The starting design was a 124-residue nanobody that sat against the helices and C-terminal tail of an N-acetylmuramoyl-L-alanine amidase sequence from Bacillaceae. All structures and binding effects described here were computed, not measured at the bench.

Target: MNYNTIIIEIHYSAASRGYKKGAFQLRGRKPEYVALQFWKQINKELSYRAELEKVIVEGDQDITQLVKELEIEEWNKSMNDNLPF

Starting nanobody, numbered sequentially rather than by an antibody scheme: QVQLQESGGGLVQAGGSLRLSCAASEHYSLVRILGWFRQAPGKEREFVAAIIKYGGKTYYADSVKGRFTISRDNAKRTQYLQMSSLKPEDTAVYYCAAWVPSPGYDPYDLLAYWGQGTQVTVSS

Backbone model:
């Protein structure tokens, strides 16, 4: 197996429920970082109108909360420079 | 798209307290920031308080720090402004606000939605 390839499945809600599934090489990165990048790509394609529902790695590892915590940390750090008030 | 309704305003004596509520009826899942502004007669609308929907970091205008507390209950799709030690200069129409991402390429480009306002009157 080359470079720890994993399957990531992301479930989301927007106008309706959907999901996307992809295969990713980790190359020393943590699964939650790779999953967060995949989610950001999906959400961008949906004009940021989607909400993350579930993140599953290798069909059975639920890392949803870990990915949400990373997203919140990123948002909070960046939002300090972008406050609308 | 986001519809907001304030409640809890009224007449109160100086030194008193009020709690304002603002319920969202649509599209709360998209909201990123919740807040309150106020407008006194003849003055510009001014910022009062804001809370980041996830994580809960709060921001306050200097004029209300230590006296007002913003919070939210995501399960009830509602934000609150607890006002204490009220002064006549707090008299204003209070507006709740919600910010959501604009459609587009920048998730930090936010649109604001406003409630219709609730009157708070603080008598001396």
């Amino acid at each position: 197996m080359n470079y720890n390839t994993i399957i990531i499945e992301i479930h989301y809600s927007a106008a309706s429920r959907g999901y996307k599934k992809g295969a990713f090489q980790l190359r020393g990165r943590k699964p939650e970082y790779v999953a967060l990048q995949f989610w950001k790509q999906i959400n961008k394609e949906l004009s940021y109108r989607a909400e993350l529902e579930k993140v599953i790695v290798e069909g059975d590892q639920d890392i949803t909360q870990l990915v949400k915590e990373l997203e919140i940390e990123e948002w909070n750090k960046s939002m300090n420079d972008n406050l609308p008030f | 798209q986001v519809q907001l309704q304030e409640s809890g305003g009224g007449l109160v004596q100086a030194g008193g307290s009020l709690r304002l509520s603002c319920a969202a009826s649509e599209h709360y899942s998209l909201v990123r920031i919740l807040g309150w502004f106020r407008q006194a007669p003849g003055k510009e609308r001014e910022f009062v308080a804001a809370i980041i929907k996830y994580g809960g970091k709060t921001y306050y205008a200097d004029s209300v720090k230590g006296r007002f507390t913003i919070s939210r209950d995501n399960a009830k799709r509602t934000q609150y402004l607890q006002m204490s030690s009220l002064k006549p200069e707090d008299t204003a129409v209070y507006y709740c606000a919600a910010w959501v991402p604009s459609p587009g390429y920048d998730p930090y480009d936010l649109l604001a939605y406003w409630g219709q306002g609730t009157q708070v009157t603080v008598s001396s």

The target's tail, L83, P84 and F85, lay in a hydrophobic patch formed by binder I33, F37, F47, A50, Y59, W99 and L110. CDR1 met target R49, E51 and W75, while CDR2 touched target I72 and hydrogen-bonded to N80. CDR3 reached from the target's Y48 and R49 loop to the helix bearing W75 and M79.

The first round made G104Q in CDR3, where the glycine grazed target S47 and Y48. This change was predicted to worsen binding. No reliable pose emerged, so the contacts offer no explanation, though glutamine may be too long for this spot.

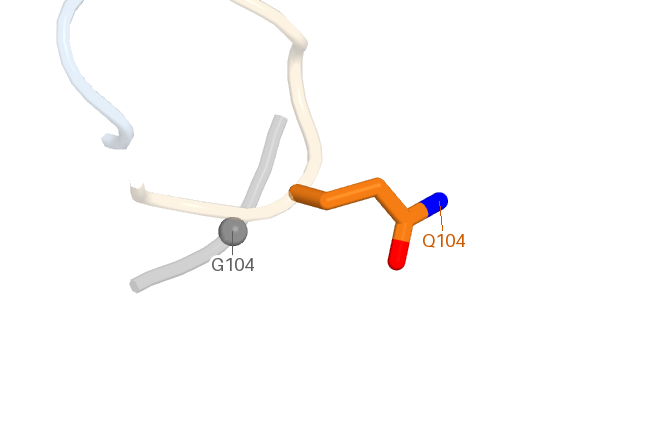
G104Q, with no target residue near enough to draw; close-ups show the old side chain in gray, the new in orange and target residues in blue. Here and below, any dashes link polar atoms that lie close in one sampled model; the discussion ignores those that don't recur across predictions.

Next came Y54E in CDR2, whose tyrosine rested on target I72. Swapping in glutamate left a weaker predicted binder. The complex could not be placed with confidence; plausibly a carboxylate is a poor partner for isoleucine on an acidic helix.

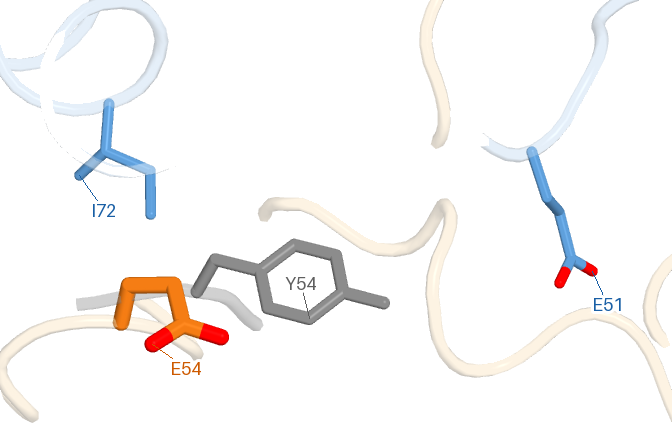
Y54E with target E51 and I72.

S29R/P107E replaced a CDR1 serine lying against target E51 and a CDR3 proline lying against target Y48. Following these changes, the nanobody was expected to bind less tightly. Its pose was uncertain, and neither change can be blamed alone.

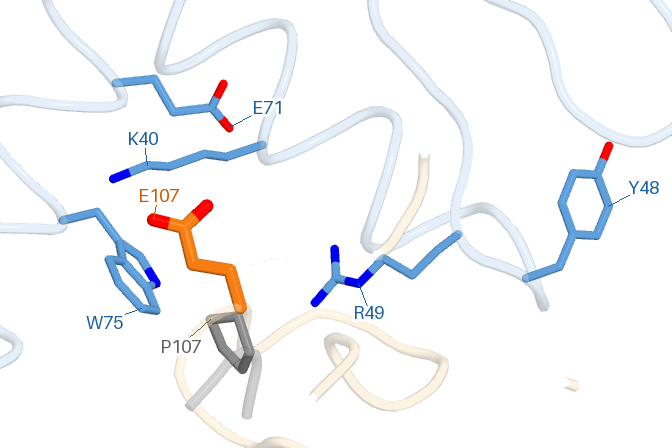
P107E with target K40, Y48, R49, E71 and W75.

Y108R exchanged a CDR3 tyrosine that lay across target W75, S78 and M79. According to the model, it increased binding, and this became the best design so far. The arginine only brushed target N82, but the pose shifted. Binder H27 gained a hydrogen bond to target E51 and binder L30 also reached that glutamate, while binder P107 left target Y48 and binder R32 came near the like-charged target R49. The benefit probably came from losing the ring and letting the nanobody resettle.

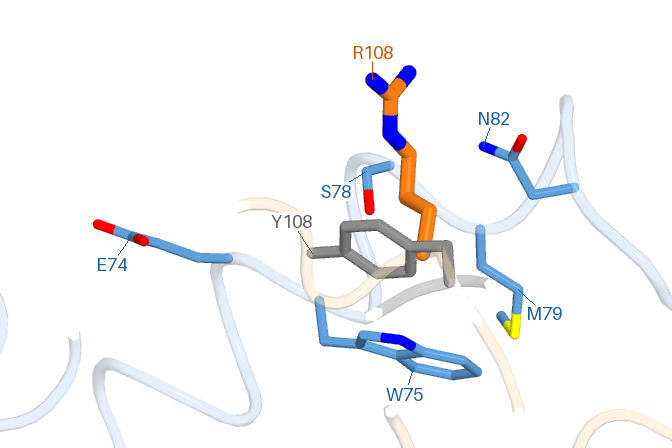
Y108R with target E74, W75, S78, M79 and N82.

With R108 carried forward, Y54N/P101Y altered binder Y54, which touched target I72 and made a backbone hydrogen bond to N76, and binder P101, which sat on target W75. The pair gave a far weaker predicted hit than the best design so far. No dependable pose was found, perhaps because two hydrophobic supports on one target helix were disturbed together.

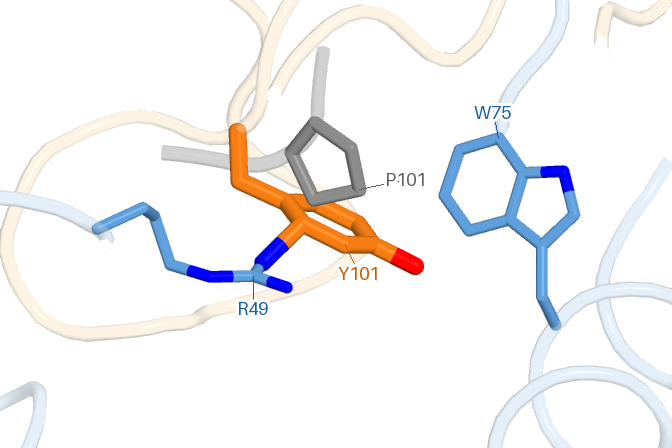
P101Y with target R49 and W75.

Now consider Y59D, at a CDR2 tyrosine that leaned on target L83 and F85. Predicted binding stayed about the same, and the change was not kept. Aspartate hardly reached target L83, but binder I33 and I52 picked up contacts with the tail, which may have offset this and other small losses.

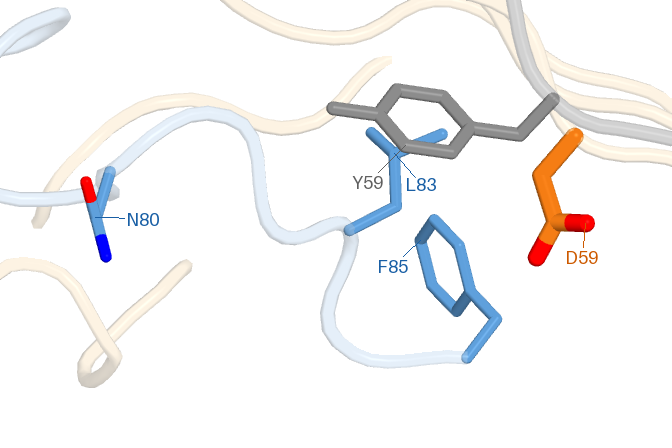
Y59D with target N80, L83 and F85.

Y54F/Y105R changed the binder tyrosine on target I72 and a CDR3 tyrosine on target K40. Swapping in both weakened modelled binding. F54 preserved the old contacts, whereas R105 moved over to target K44. Arginine among lysines is the likelier culprit, although the changes were not separated.

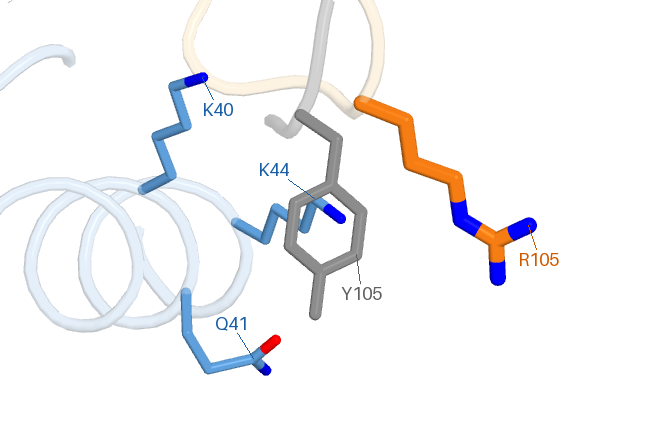
Y105R with target K40, Q41 and K44.

L30H/P101E replaced the CDR1 leucine spanning target R49 and E51 and the CDR3 proline on target W75. Afterwards the nanobody was predicted to bind far less tightly. There was no trustworthy pose to inspect, but both changes put polar groups where nonpolar ones had made contact.

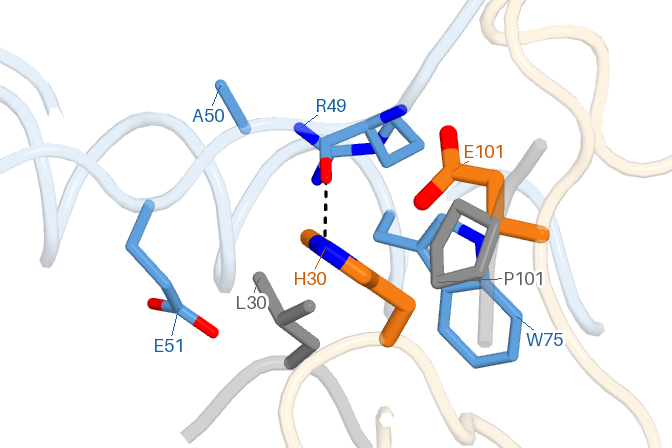
L30H/P101E with target R49, A50, E51 and W75.

A50W enlarged the small CDR2 residue touching target F85. In the model, it decreased binding. The tryptophan met target L83 instead, and binder S29, I33 and I52 lost contacts with target E51, W75 and M79, respectively. The indole probably took up room that the target's terminal phenylalanine needed.

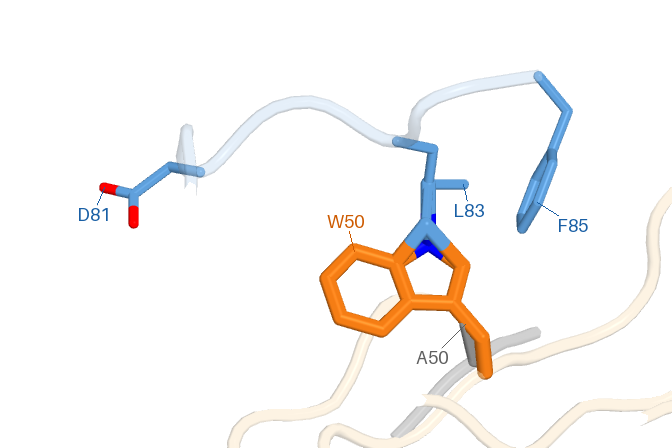
A50W with target D81, L83 and F85.

S102L/L110A changed a CDR3 serine at the edge of target R49 and a leucine bridging target W75 and P84. The result was a comparable predicted hit and was set aside. L102 remained peripheral, and A110 kept only the contact with target P84. New contacts from binder W99, P103 and P107 may have compensated for the lost hold on target W75.

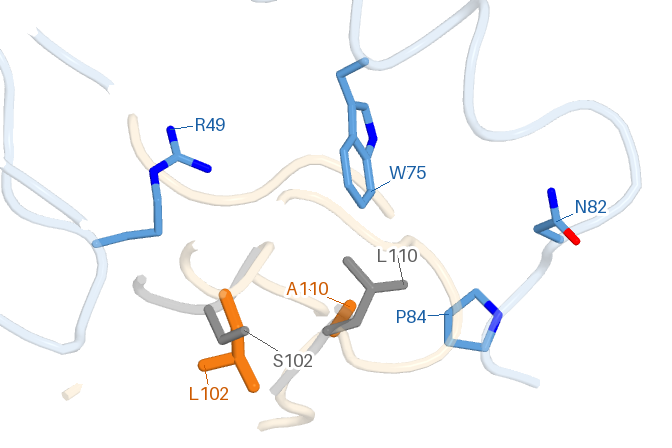
S102L/L110A with target R49, W75, N82 and P84.

Take Y105F, which removed just the hydroxyl from the binder tyrosine on target K40. It improved predicted binding and was carried forward. The phenylalanine nestled among target K40, N43, R49 and E71, although binder I33 lost touch with target W75. Without a hydroxyl to solvate, the ring could presumably settle further in among the aliphatic stems of these polar residues.

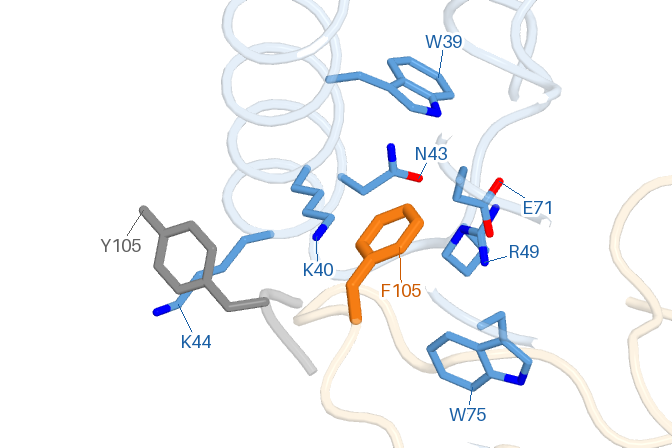
Y105F with target W39, K40, N43, K44, R49, E71 and W75.

P107F replaced a binder proline that by now lay against target W75, S78 and N82. Swapping in the ring produced a weaker computed binder. F107 touched target E74, W75 and S78, and binder I33 regained target W75, so the contacts do not explain the loss. Since the earlier design with glutamate here also fell back, proline may help shape CDR3.

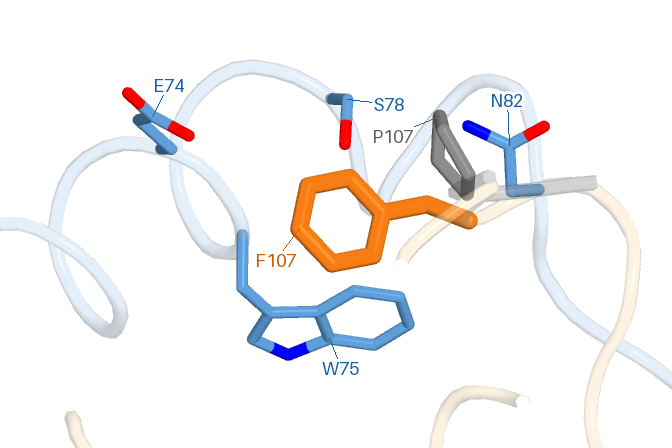
P107F with target E74, W75, S78 and N82.

W99F/G104S altered the CDR3 tryptophan on target P84 and a glycine that now had no steady partner. Following these changes, the nanobody was predicted to bind more tightly, and both were kept. F99 still met target P84, and S104, shorter than the glutamine tried earlier, skimmed target K44. Hydrogen bonds from binder Q1 to the target R49 backbone and binder Y59 to target N80 disappeared, as did the contact of binder P107 with target W75. The contacts do not account for the gain, and neither change can claim it alone.

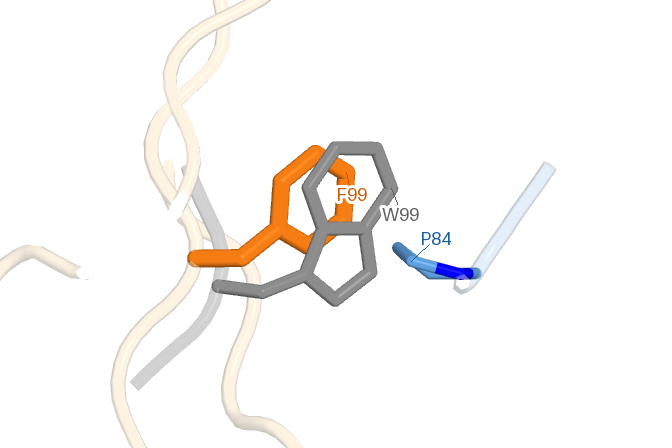
W99F with target P84.

S29H/P101Y changed a binder serine just touching target E51 and the proline that rested on target W75 and made a backbone hydrogen bond to R49. According to the model, binding fell sharply. No convincing pose remained. Every design replacing P101 had fared this way, which suggests the proline matters, though it was never changed alone.

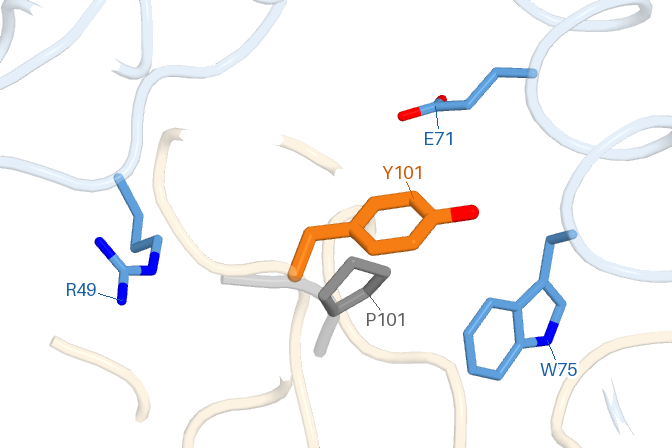
P101Y with target R49, E71 and W75.

F105K put lysine in place of the binder ring lodged among target K40, N43, R49 and E71. This was a far weaker predicted hit. The lysine found no stable partner, and new contacts from binder P107 and R108 along the target's W75 to N82 stretch did not make up for it. As with arginine earlier, a positive charge seems ill suited to this lysine- and arginine-lined site.

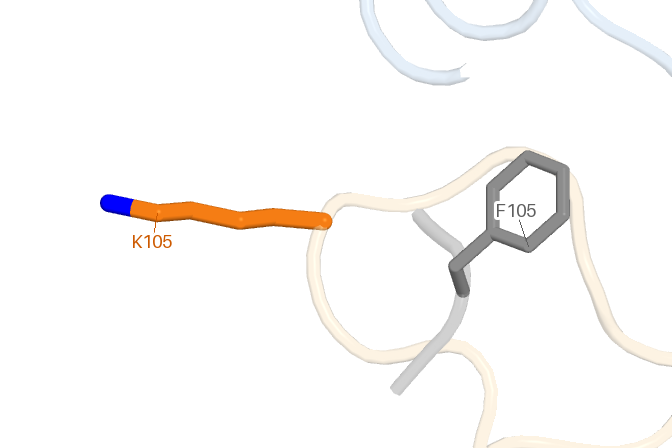
F105K, with the old binder laid onto the new pose and no target residue near enough to draw.

Consider next R108M/L111T, at a binder arginine against target N82 and a leucine just reaching target R49. The pair left predicted binding roughly unchanged and was not adopted. M108 touched target N82 and P84, while T111 made no lasting contact. Around the tail, binder I33 and F37 gained target F85 as other contacts lapsed, apparently an even trade. The charge at binder position 108 looked dispensable.

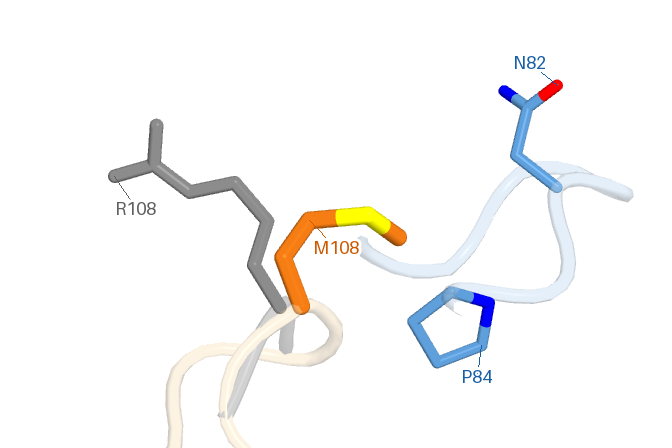
R108M with target N82 and P84.

Y54R/R108M again changed the binder residues on target I72 and N82. Swapping in this pair lowered the expected binding strength. R54 stayed on target I72 and formed a salt bridge with E69, but the backbone hydrogen bond to N76 went. M108 touched target P84, and binder L30 left target R49. Because R108M had been tolerated in the previous pair, arginine at 54 is the likelier cause, salt bridge notwithstanding.

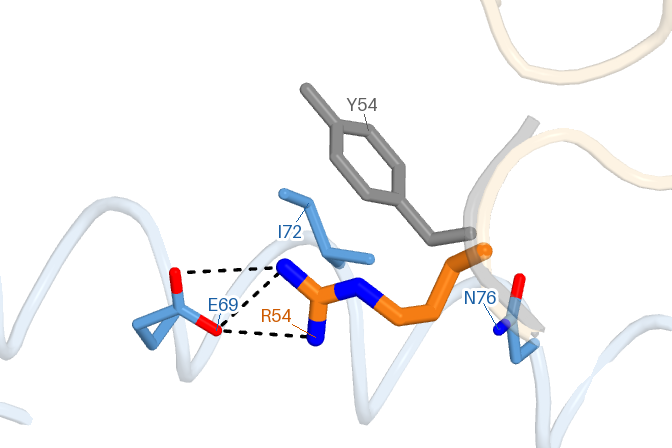
Y54R with target E69, I72 and N76.

I33L/R108G changed a CDR1 isoleucine touching target W75 and P84 and the CDR3 arginine against target N82. With both in place, the nanobody was predicted to bind more tightly and became the best design so far. L33 kept only target P84, and G108 scarcely touched target N82. Elsewhere, binder R32 gained contact with target I72, binder F37 met target F85, and binder K57 hydrogen-bonded to target N80. The pair may have let neighbouring residues seat better, but their contributions cannot be separated.

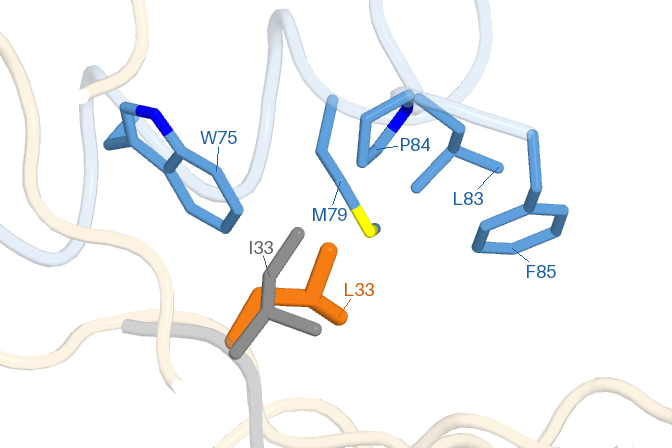
I33L with target W75, M79, L83, P84 and F85.

That design was the best overall. It carried I33L/W99F/G104S/Y105F/Y108G, had a confidently modelled interface and was predicted to bind far better than the start.

Final nanobody: QVQLQESGGGLVQAGGSLRLSCAASEHYSLVRLLGWFRQAPGKEREFVAAIIKYGGKTYYADSVKGRFTISRDNAKRTQYLQMSSLKPEDTAVYYCAAFVPSPSFDPGDLLAYWGQGTQVTVSS

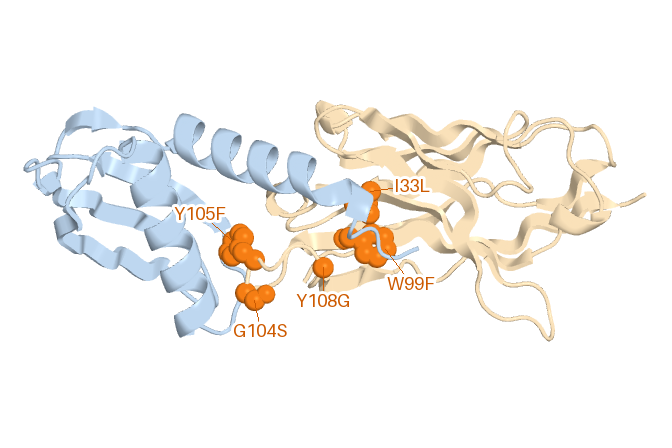
The whole final complex, with the target pale blue, the binder pale orange and side chains that differ from the start as orange spheres.

For this target, the predictions favor a hydrophobic cradle for the tail. Binder F37, F47, Y59 and a small A50 receive target F85, while binder L33, F99 and L110 surround target P84. Y59 and L110 appear to tolerate replacement, but a bulky residue at 50 is best avoided.

Along the target helix, the predictions favor tyrosine at binder 54 against target I72, proline at binder 101 against target W75, and proline at binder 107. Binder R32 supplies a salt bridge to target E71, and binder K57 a hydrogen bond to target N80. At the target loop, binder H27 and S29 hydrogen-bond to E51, with L30 lying across target R49 and E51.

The clearest preference is for a plain aromatic ring at binder 105, among target K40, N43, R49 and E71, and against a positive charge there. The predictions also favor a small residue at binder 104, no tyrosine at 108 and no charge at 54. Although much of this target surface is charged, the modelled gains came mostly from trimming side chains and improving the fit.